# Nanobody mutants against epoxyqueuosine reductase from Clostridia

Target sequence: MASNAEILKEKIIEWGASKVAFANAGDYLPAYFKNLKYAVSIAVRLSDAIIDEIKDAPTHTYFHHYKAVNALIDNITLRASLLIQDWGYLAAAIPASQTVKTSEDLYTGIFQHKTAANLSGLGWIGKSGLLITPEYGPRVRLGTILTDMELPGTEDIHNTDCKGCNICKIACPAMAITGKNWYKGVQRSEIIDAEACSKYMNTNFKHIGRGSVCGICMNVCPHGKNINKRKMERV

Starting nanobody, numbered sequentially along the chain: QVQLVESGGGLVQAGGSLRLSCAASGIELSSFLTAWYRQDPGKQRALVARISEGGYTGYDDSVKGRFTISRDNAKNTVHLQMNSLKPEDTAVYYCNAVYPSEREDYWGQGTQVTVSS

Here is the predicted structure of the unmutated complex.
């Protein structure tokens, strides 16, 4: 008999996610979700053809792709949360995109999706501040469901694999990336100046999604552009 | 073989100007992200200015309005025009070239800039 966790994984993949994993998010929860200590972390792969078009600015095609993938993620996380509720548990789908001002971070969401993704082993947090998956690099959008349903997850931090690479630092037009490797307990400002990044987009990319998207650091990351691996996986 | 060779450093009085050049061989800089870094005594290298393959520039706040990065594709060189120099600009300046999305990363040997008060 398949467990609830196994059924949930199969459904999430069927609904369009590229990866799903589980975590115990207990120490990282905001106060109003403290009783929903398990996380379902999902990733949806972005189109390489669309990301490859990003050079010195986002494109209208990327903005529309970004919106479409966020809508898919919101659909998947809603469906997953309702299924968990039907099984008798509590679940909260975290919106794919939102900004909440806090004392620590003016440009983060209610719960950072990359925290759950890292804790679950989907990937590591890169020098760009993006979640980097082994399979797709940073070329993913992330979603999270928080639940009180027990899941077979981890709370171990996934090791960074950026090492000495600084391509995203040089490519960032806002010069917002410090080049420091991420580690447990690092302040976000030691990795990326989120205010400089946001200000640059609002000033220079206003004509694309009101300055809400960029994608340059995602495009240039070598982990997302493994041409030989992509060719080997053709069927 | 790939080489980046910096030139144009030296001793200059505060308020003066220098023009650094980085000549590349073995690669075409028009296909690379290029940058100038500087390393202050006892500190790590810091990004000063960058230019994309498409010609888009970016500058550290400490040098905005004083420094200009440019690229001459015909001569395969990248330049850093440094005006209104200050003693705190004293450093070894390094040219760096990286190919976007690849782990192809080249450095020059550096050129000393010393700004006297």
């Amino acid at each position: 008999m398949a467990s609830n966790a196994e059924i949930l994984k199969e459904k999430i993949i069927e609904w369009g996610a590229s990866k799903v994993a589980f975590a115990n998010a207990g120490d990282y929860l905001p106060a109003y979700f403290k009783n929903l200590k398990y996380a379902v972390s999902i990733a949806v792969r972005l189109s390489d053809a669309i990301i490859d078009e990003i050079k010195d600015a986002p494109t209208h095609t990327y903005f529309h792709h970004y919106k479409a993938v966020n809508a898919l993620i919101d659909n998947i996380t809603l469906r997953a949360s309702l299924l968990i509720q039907d099984w008798g548990y509590l679940a909260a789908a975290i919106p794919a995109s939102q900004t909440v001002k806090t004392s620590e971070d003016l440009y983060t969401g209610i719960f950072q999706h990359k925290t759950a993704a890292n804790l679950s082993g989907l990937g590591w947090i890169g020098k760009s501040g993006l979640l980097i998956t082994p399979e797709y690099g940073p070329r993913v959008r992330l979603g999270t469901i928080l639940t009180d349903m027990e899941l077979p997850g981890t709370e171990d931090i996934h090791n960074t694999d950026c090492k000495g690479c600084n391509i995203c630092k040089i490519a960032c037009p806002a010069m917002a990336i410090t080049g420091k490797n991420w580690y447990k307990g690092v302040q976000r400002s030691e990795i990326i100046d989120a205010e400089a990044c946001s200000k640059y987009m609002n000033t220079n990319f206003k004509h694309i999604g009101r300055g809400s998207v960029c994608g340059i650091c995602m495009n240039v990351c070598p982990h997302g552009k493994n041409i030989n691996k992509r060719k080997m996986e053709r069927v | 073989q790939v080489q980046l060779v910096e030139s144009g450093g030296g001793l200059v009085q505060a308020g003066g100007s220098l023009r650094l050049s980085c000549a590349a061989s073995g690669i075409e800089l028009s296909s690379f992200l290029t940058a100038w870094y500087r390393q202050d005594p006892g500190k790590q290298r810091a990004l000063v200015a960058r230019i994309s393959e498409g010609g888009y520039t970016g500058y550290d706040d400490s040098v905005k309005g004083r420094f200009t990065i440019s690229r001459d594709n015909a001569k395969n060189t990248v330049h850093l025009q440094m005006n209104s120099l200050k003693p705190e600009d004293t450093a070894v300046y390094y040219c760096n070239a990286v190919y976007p999305s690849e782990r192809e990363d080249y450095w020059g040997q550096g050129t000393q800039v010393t700004v006297s008060s």

All structures and binding outcomes here come from computation, not from measurement.

## 1. Y59D/Y99L/R103Y

The nanobody's Y59 (CDR2) and Y99 (CDR3) only graze target M175 and I167, respectively. R103 (CDR3) lies against target P222 and hydrogen-bonds to H223.

Predicted binding is essentially unchanged, and the starting design remains the baseline. D59 and L99 are just as peripheral, and Y103 keeps both of arginine's contacts. Tyrosine probably suffices because it also combines a broad surface with a hydrogen-bonding tip.

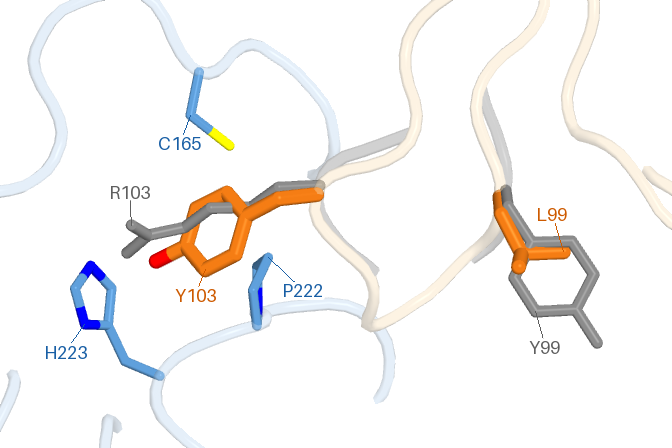
R103Y and Y99L near target C165, P222 and H223, with old side chains gray, new ones orange and target residues blue. In every panel, a dashed line is a polar contact in that particular model; some don't hold up in repeat predictions, and the text doesn't count them.

## 2. Y56W/N96D

Y56 in CDR2 rests against target D56, while N96 in CDR3 brushes target I170.

The mutant is predicted to bind far worse and is dropped. It has no reliable modelled placement, so its contacts are unknown. Tryptophan may be too bulky, or aspartate may be costly near a hydrophobic residue.

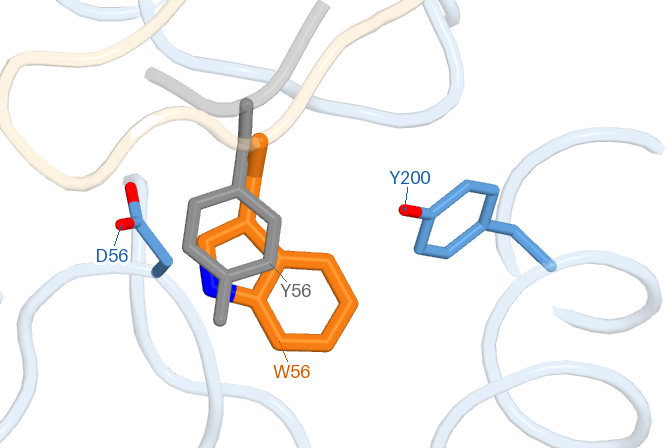
Y56W with target D56 and Y200.

## 3. S52A/P100K/R103Y

S52 in CDR2 hydrogen-bonds to target D56. In CDR3, P100 lightly touches target V220, and R103 contacts P222 and H223.

Predicted binding is sharply reduced, with no dependable docking geometry, and the baseline stands. Since R103Y was tolerated in mutant 1, suspicion falls on the lost serine hydroxyl or on a lysine charge beside hydrophobic V220.

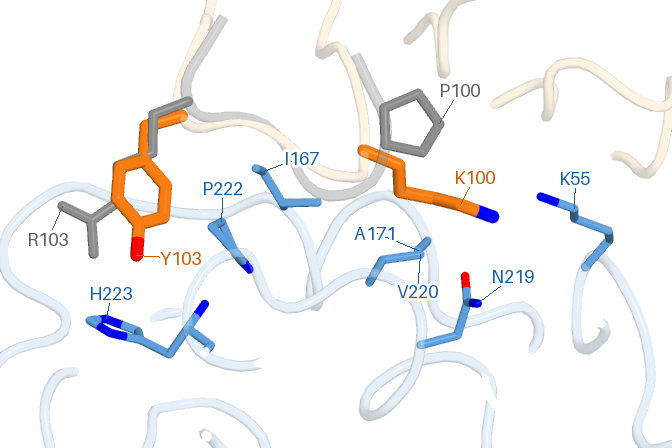
R103Y and P100K, overlaid on the earlier design's pose, with target residues including I167, V220, P222 and H223.

## 4. L33Y/S101E

L33 in CDR1 sits against target A171. S101 in CDR3 hydrogen-bonds to the backbone of target N219, pairs backbone to backbone with V220 and leans on K225.

The modelled interaction gets stronger, and this mutant becomes the baseline. Y33 spans target I170, A171 and V220, while E101 trades the backbone bonds for salt bridges to K55 and K225. Binder P100 now settles against I167 and V220, though R103 loses its bond to H223. Wider hydrophobic coverage and charge pairing could both contribute.

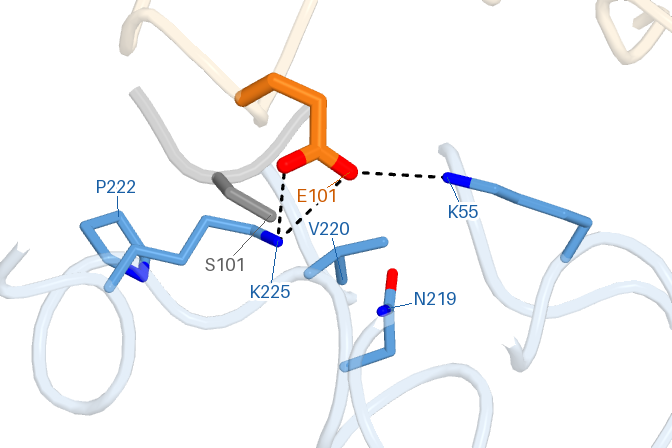
S101E with target K55, N219, V220, P222 and K225.

## 5. E53Q/E101S

E53 in CDR2 makes glancing contact with target K55, and E101 forms salt bridges with K55 and K225.

Predicted binding is reduced, so both glutamates stay. Q53 has no persistent contact. S101 regains its backbone bonds, but the salt bridges disappear, as does binder P100's packing against I167 and V220. This suggests that the lysines favor an acidic partner, although neither mutation is isolated.

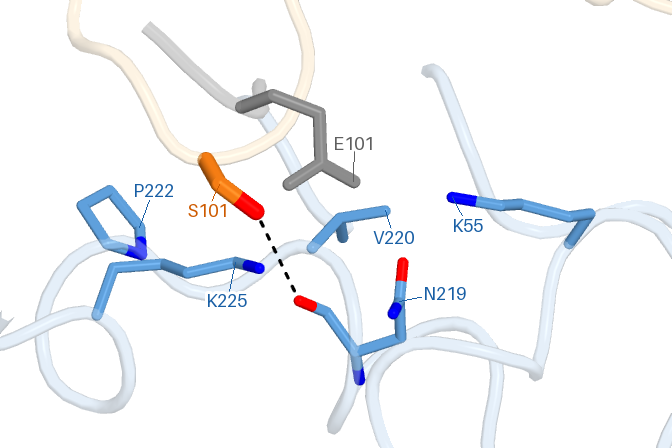
E101S with target K55, N219, V220, P222 and K225.

## 6. G54N/R103Q

G54 in CDR2 skims target D56. In this baseline, R103 lies against target P222 and hydrogen-bonds to the backbones of P222 and K225.

The pair is predicted to be very damaging and is discarded. N54 gains a hydrogen bond to D56, while Q103 keeps only the P222 packing. The new bond may not repay the lost ones, or the CDR2 turn may need glycine's flexibility.

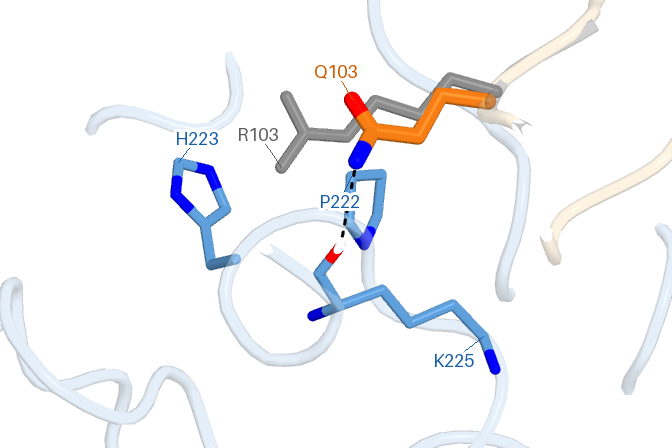
R103Q with target P222, H223 and K225.

## 7. T34N/P100V/R103P

T34 in CDR1 grazes target I170, P100 nestles against I167 and V220, and R103 engages P222 and K225.

The modelled interaction gets weaker, leaving the baseline in place. N34 has no lasting contact, and V100 keeps proline's partners. P103 touches I167 instead of P222, and binder Y33 loses V220. Proline cannot donate arginine's hydrogen bonds and may also reshape CDR3.

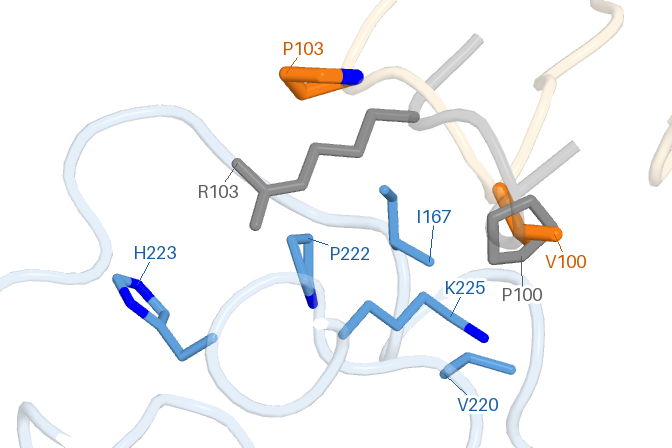
P100V and R103P with target I167, V220, P222, H223 and K225.

## 8. T34N/E53P/P100V

T34 and E53 sit at the margins of target I170 and K55, respectively, while P100 contacts I167 and V220.

This combination is predicted to be advantageous and becomes the new baseline. N34 stays marginal, P53 has no stable contact, and V100 covers the same hydrophobic pair. The contacts do not explain the gain, which could reflect loop conformation. Because mutant 7 shares T34N/P100V, the difference between the two points to retaining R103, adding P53, or both.

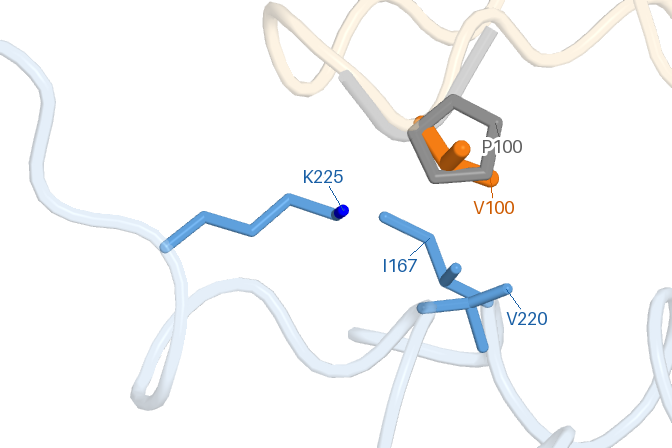
P100V with target I167, V220 and K225.

## 9. V100D/E101V/R103I

All three positions lie in CDR3. V100 covers target I167 and V220, E101 now pairs with K225 alone, and R103 rests on P222.

Predicted binding falls steeply, and the mutant is set aside. D100 only brushes I167, V101 only brushes P222, and I103 has no consistent partner. The loop's chemistry is likely mismatched, with a charge facing the hydrophobic patch and no salt bridge to the lysine.

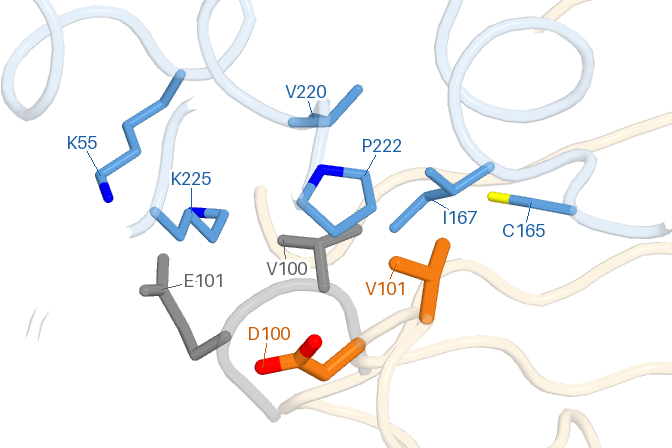
V100D and E101V with target residues including I167, V220, P222 and K225.

## 10. N34S/S52T

N34 makes slight contact with target I170, and S52 hydrogen-bonds to target D56.

The mutant is predicted to bind much worse, so the baseline holds. S34 loses touch with the target, while T52 keeps the hydrogen bond. Binder R50 shifts, giving up M175 and the A171 backbone for I170 packing and a bond to the C172 backbone. Threonine's extra methyl group may disturb the fit of CDR2.

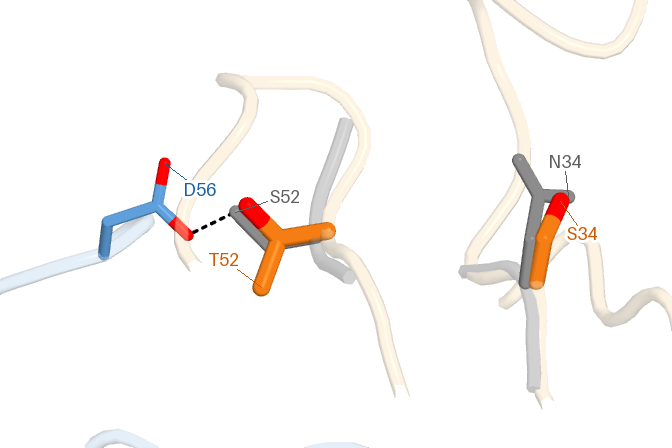
S52T and N34S with target D56.

## 11. R50S/V100Q

R50 in CDR2 hydrogen-bonds to the backbones of target I170 and A171 and lies along M175. V100 contacts I167 and V220.

The modelled interaction gets much weaker, with no trustworthy binding arrangement, and neither mutation is kept. Serine is probably too short to reach the carbonyls that arginine binds, and glutamine brings a polar amide to a hydrophobic patch.

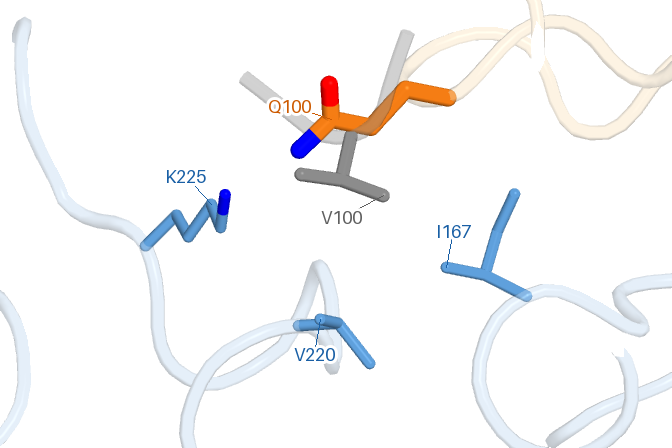
V100Q with target I167, V220 and K225.

## 12. G54A/R103K

G54 lies at the edge of target D56, and R103 rests against target P222.

Predicted binding is reduced, and the baseline is retained. A54 and K103 make the same contacts as their predecessors, so the cause is unclear. As in mutant 6, either the loss of glycine or the loss of arginine could be responsible.

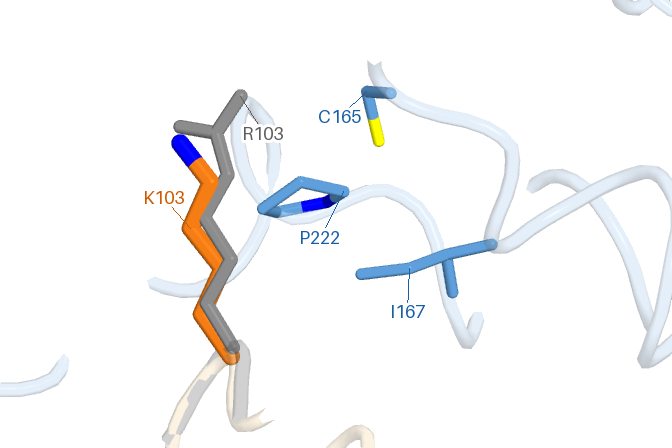
R103K with target C165, I167 and P222.

## 13. V100P/E101S

These mutations restore two starting residues. V100 sits against target I167 and V220, and E101 forms a salt bridge with K225.

The reversion is predicted to be highly damaging and is not adopted. S101 recovers its backbone bonds to N219 and V220, but P100 has no steady partner. Proline also lost its packing beside S101 in mutant 5, suggesting that glutamate at 101 helps seat the neighboring residue on the hydrophobic patch.

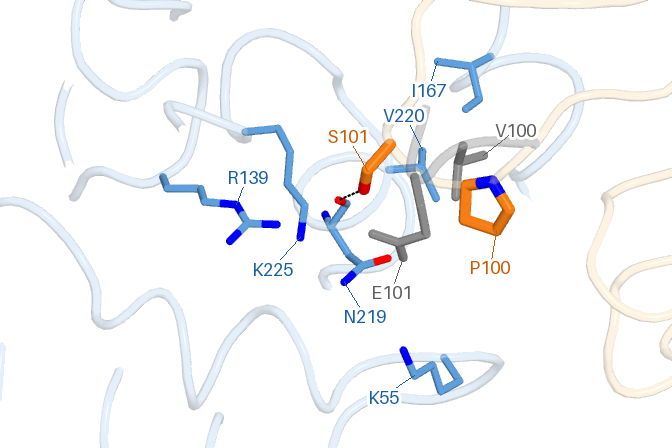
E101S and V100P with target residues including K55, I167, N219, V220 and K225.

## 14. Y59F/V100E

Y59 has only fleeting contact with target M175, while V100 covers I167 and V220.

The mutant is predicted to bind far worse and is dropped. F59 remains peripheral. E100 keeps I167 and gains a salt bridge to K225, but loses V220. Position 59 accepted aspartate in mutant 1, so V100E is the likelier cause: an added salt bridge apparently cannot replace hydrophobic coverage here.

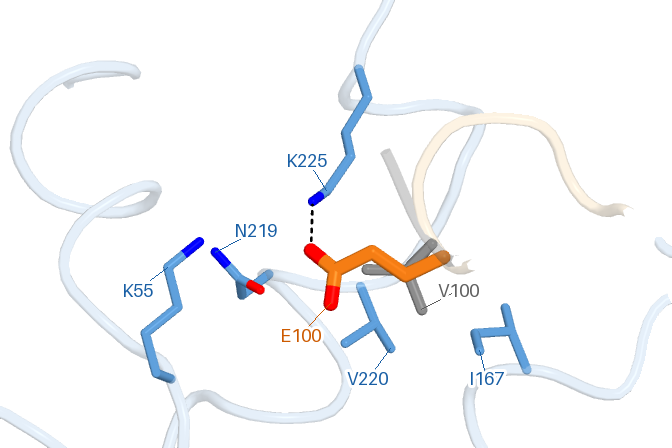
V100E with target K55, I167, N219, V220 and K225.

## 15. A35Q/S52T

A35 in CDR1 fits against target I170, and S52 hydrogen-bonds to target D56.

Predicted binding is greatly reduced, so the baseline stays. Q35 hardly reaches I170, while T52 keeps its bond and also presses against D56. Binder Y33 and R50 gain hydrogen bonds to the target backbone, but Y33 loses I170, framework L47 loses K169, and V98 loses I167. The larger side chains may displace the nanobody, sacrificing close packing.

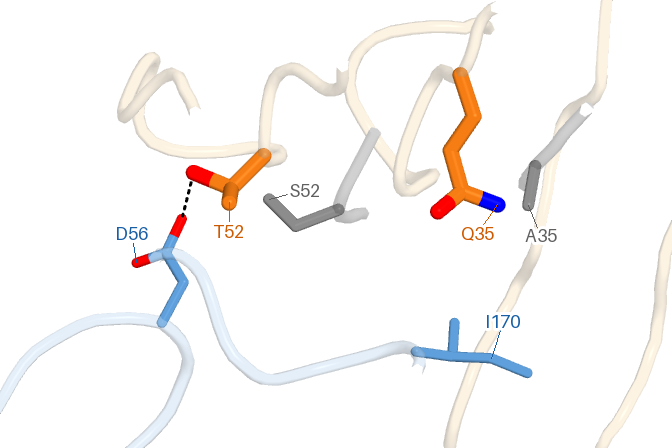
S52T and A35Q with target D56 and I170.

## 16. N34L/V100T

N34 grazes target I170, and V100 lies against I167 and V220.

Both mutations together are predicted to be tolerated, with no clear gain, and the baseline is kept. L34 stays marginal, and T100 preserves valine's contacts. Threonine has nearly the same branched shape, suggesting that position 100 accepts some polarity in a compact, uncharged side chain.

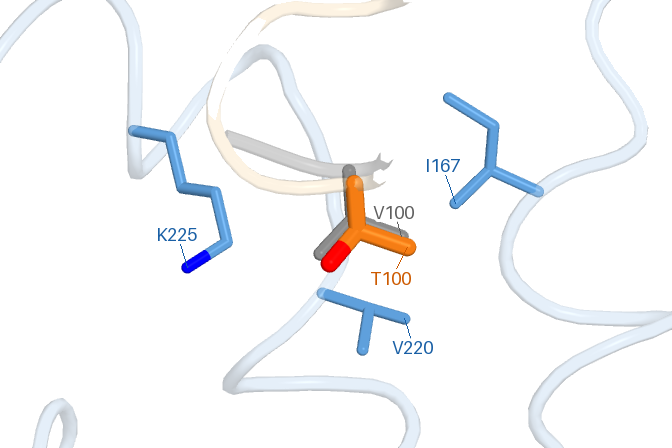
V100T with target I167, V220 and K225.

## 17. Y33D/R50V

Y33 spreads over target I170, A171 and V220. R50 bonds to the I170 and A171 backbones and contacts M175.

The modelled interaction gets far weaker, no convincing complex emerges, and the baseline stands. Aspartate replaces a broad ring with a charge facing hydrophobic residues, and valine's side chain cannot hydrogen-bond. Either could explain the loss.

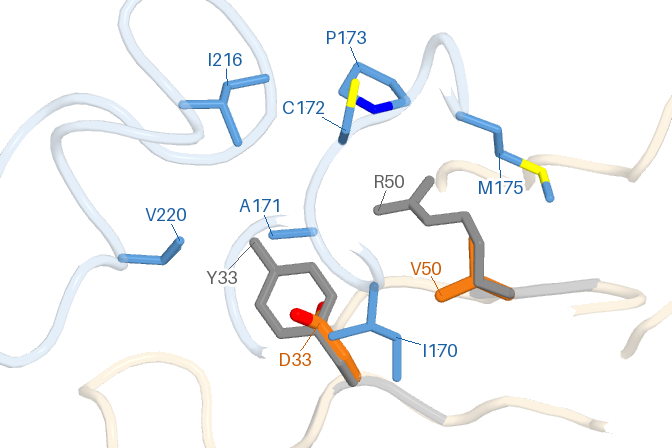
Y33D and R50V, overlaid on the earlier design's pose, with target residues including I170, A171, M175 and V220.

## The final design and what the target favors

The best design is mutant 8, carrying L33Y/T34N/E53P/P100V/S101E relative to the start. It is predicted to bind far better than the starting nanobody, and its interface is modelled with confidence.

Final sequence: QVQLVESGGGLVQAGGSLRLSCAASGIELSSFYNAWYRQDPGKQRALVARISPGGYTGYDDSVKGRFTISRDNAKNTVHLQMNSLKPEDTAVYYCNAVYVEEREDYWGQGTQVTVSS

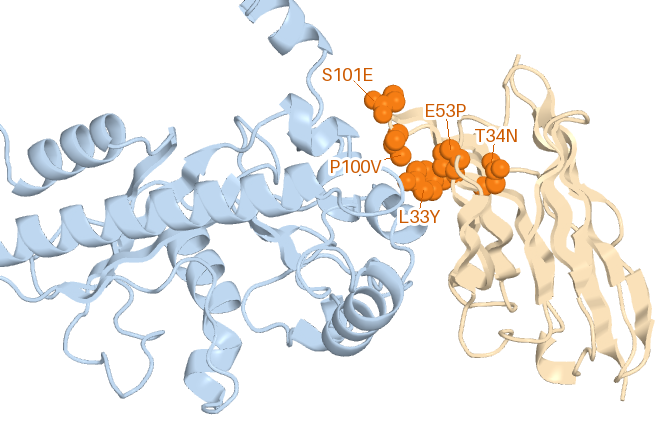
The final complex, with the target pale blue, the binder pale orange and side chains that differ from the start as orange spheres.

The predictions favor close, uncharged coverage of the helical patch formed by target I167, I170, A171 and V220. The binder supplies an aromatic ring at 33, a small alanine at 35, valine at 98, and compact valine or threonine at 100. Framework L47 extends the interface to target K169 and M175.

Around that patch, the favored binder residues are arginine at 50 for the I170 and A171 backbones, serine at 52 and tyrosine at 56 for target D56, and glutamate at 101 for K225. Arginine at 103 covers target P222, and tyrosine was tolerated there in the starting design. Binder positions 34, 59 and 99 are peripheral and accept some variation.

Because the mutations came in groups, individual preferences remain inferences. The predictions argue against charged or long polar side chains at 100, aspartate at 33, enlarging A35, S52 or G54, and shortening R50. They also disfavor gaining hydrogen bonds or salt bridges at the expense of hydrophobic packing.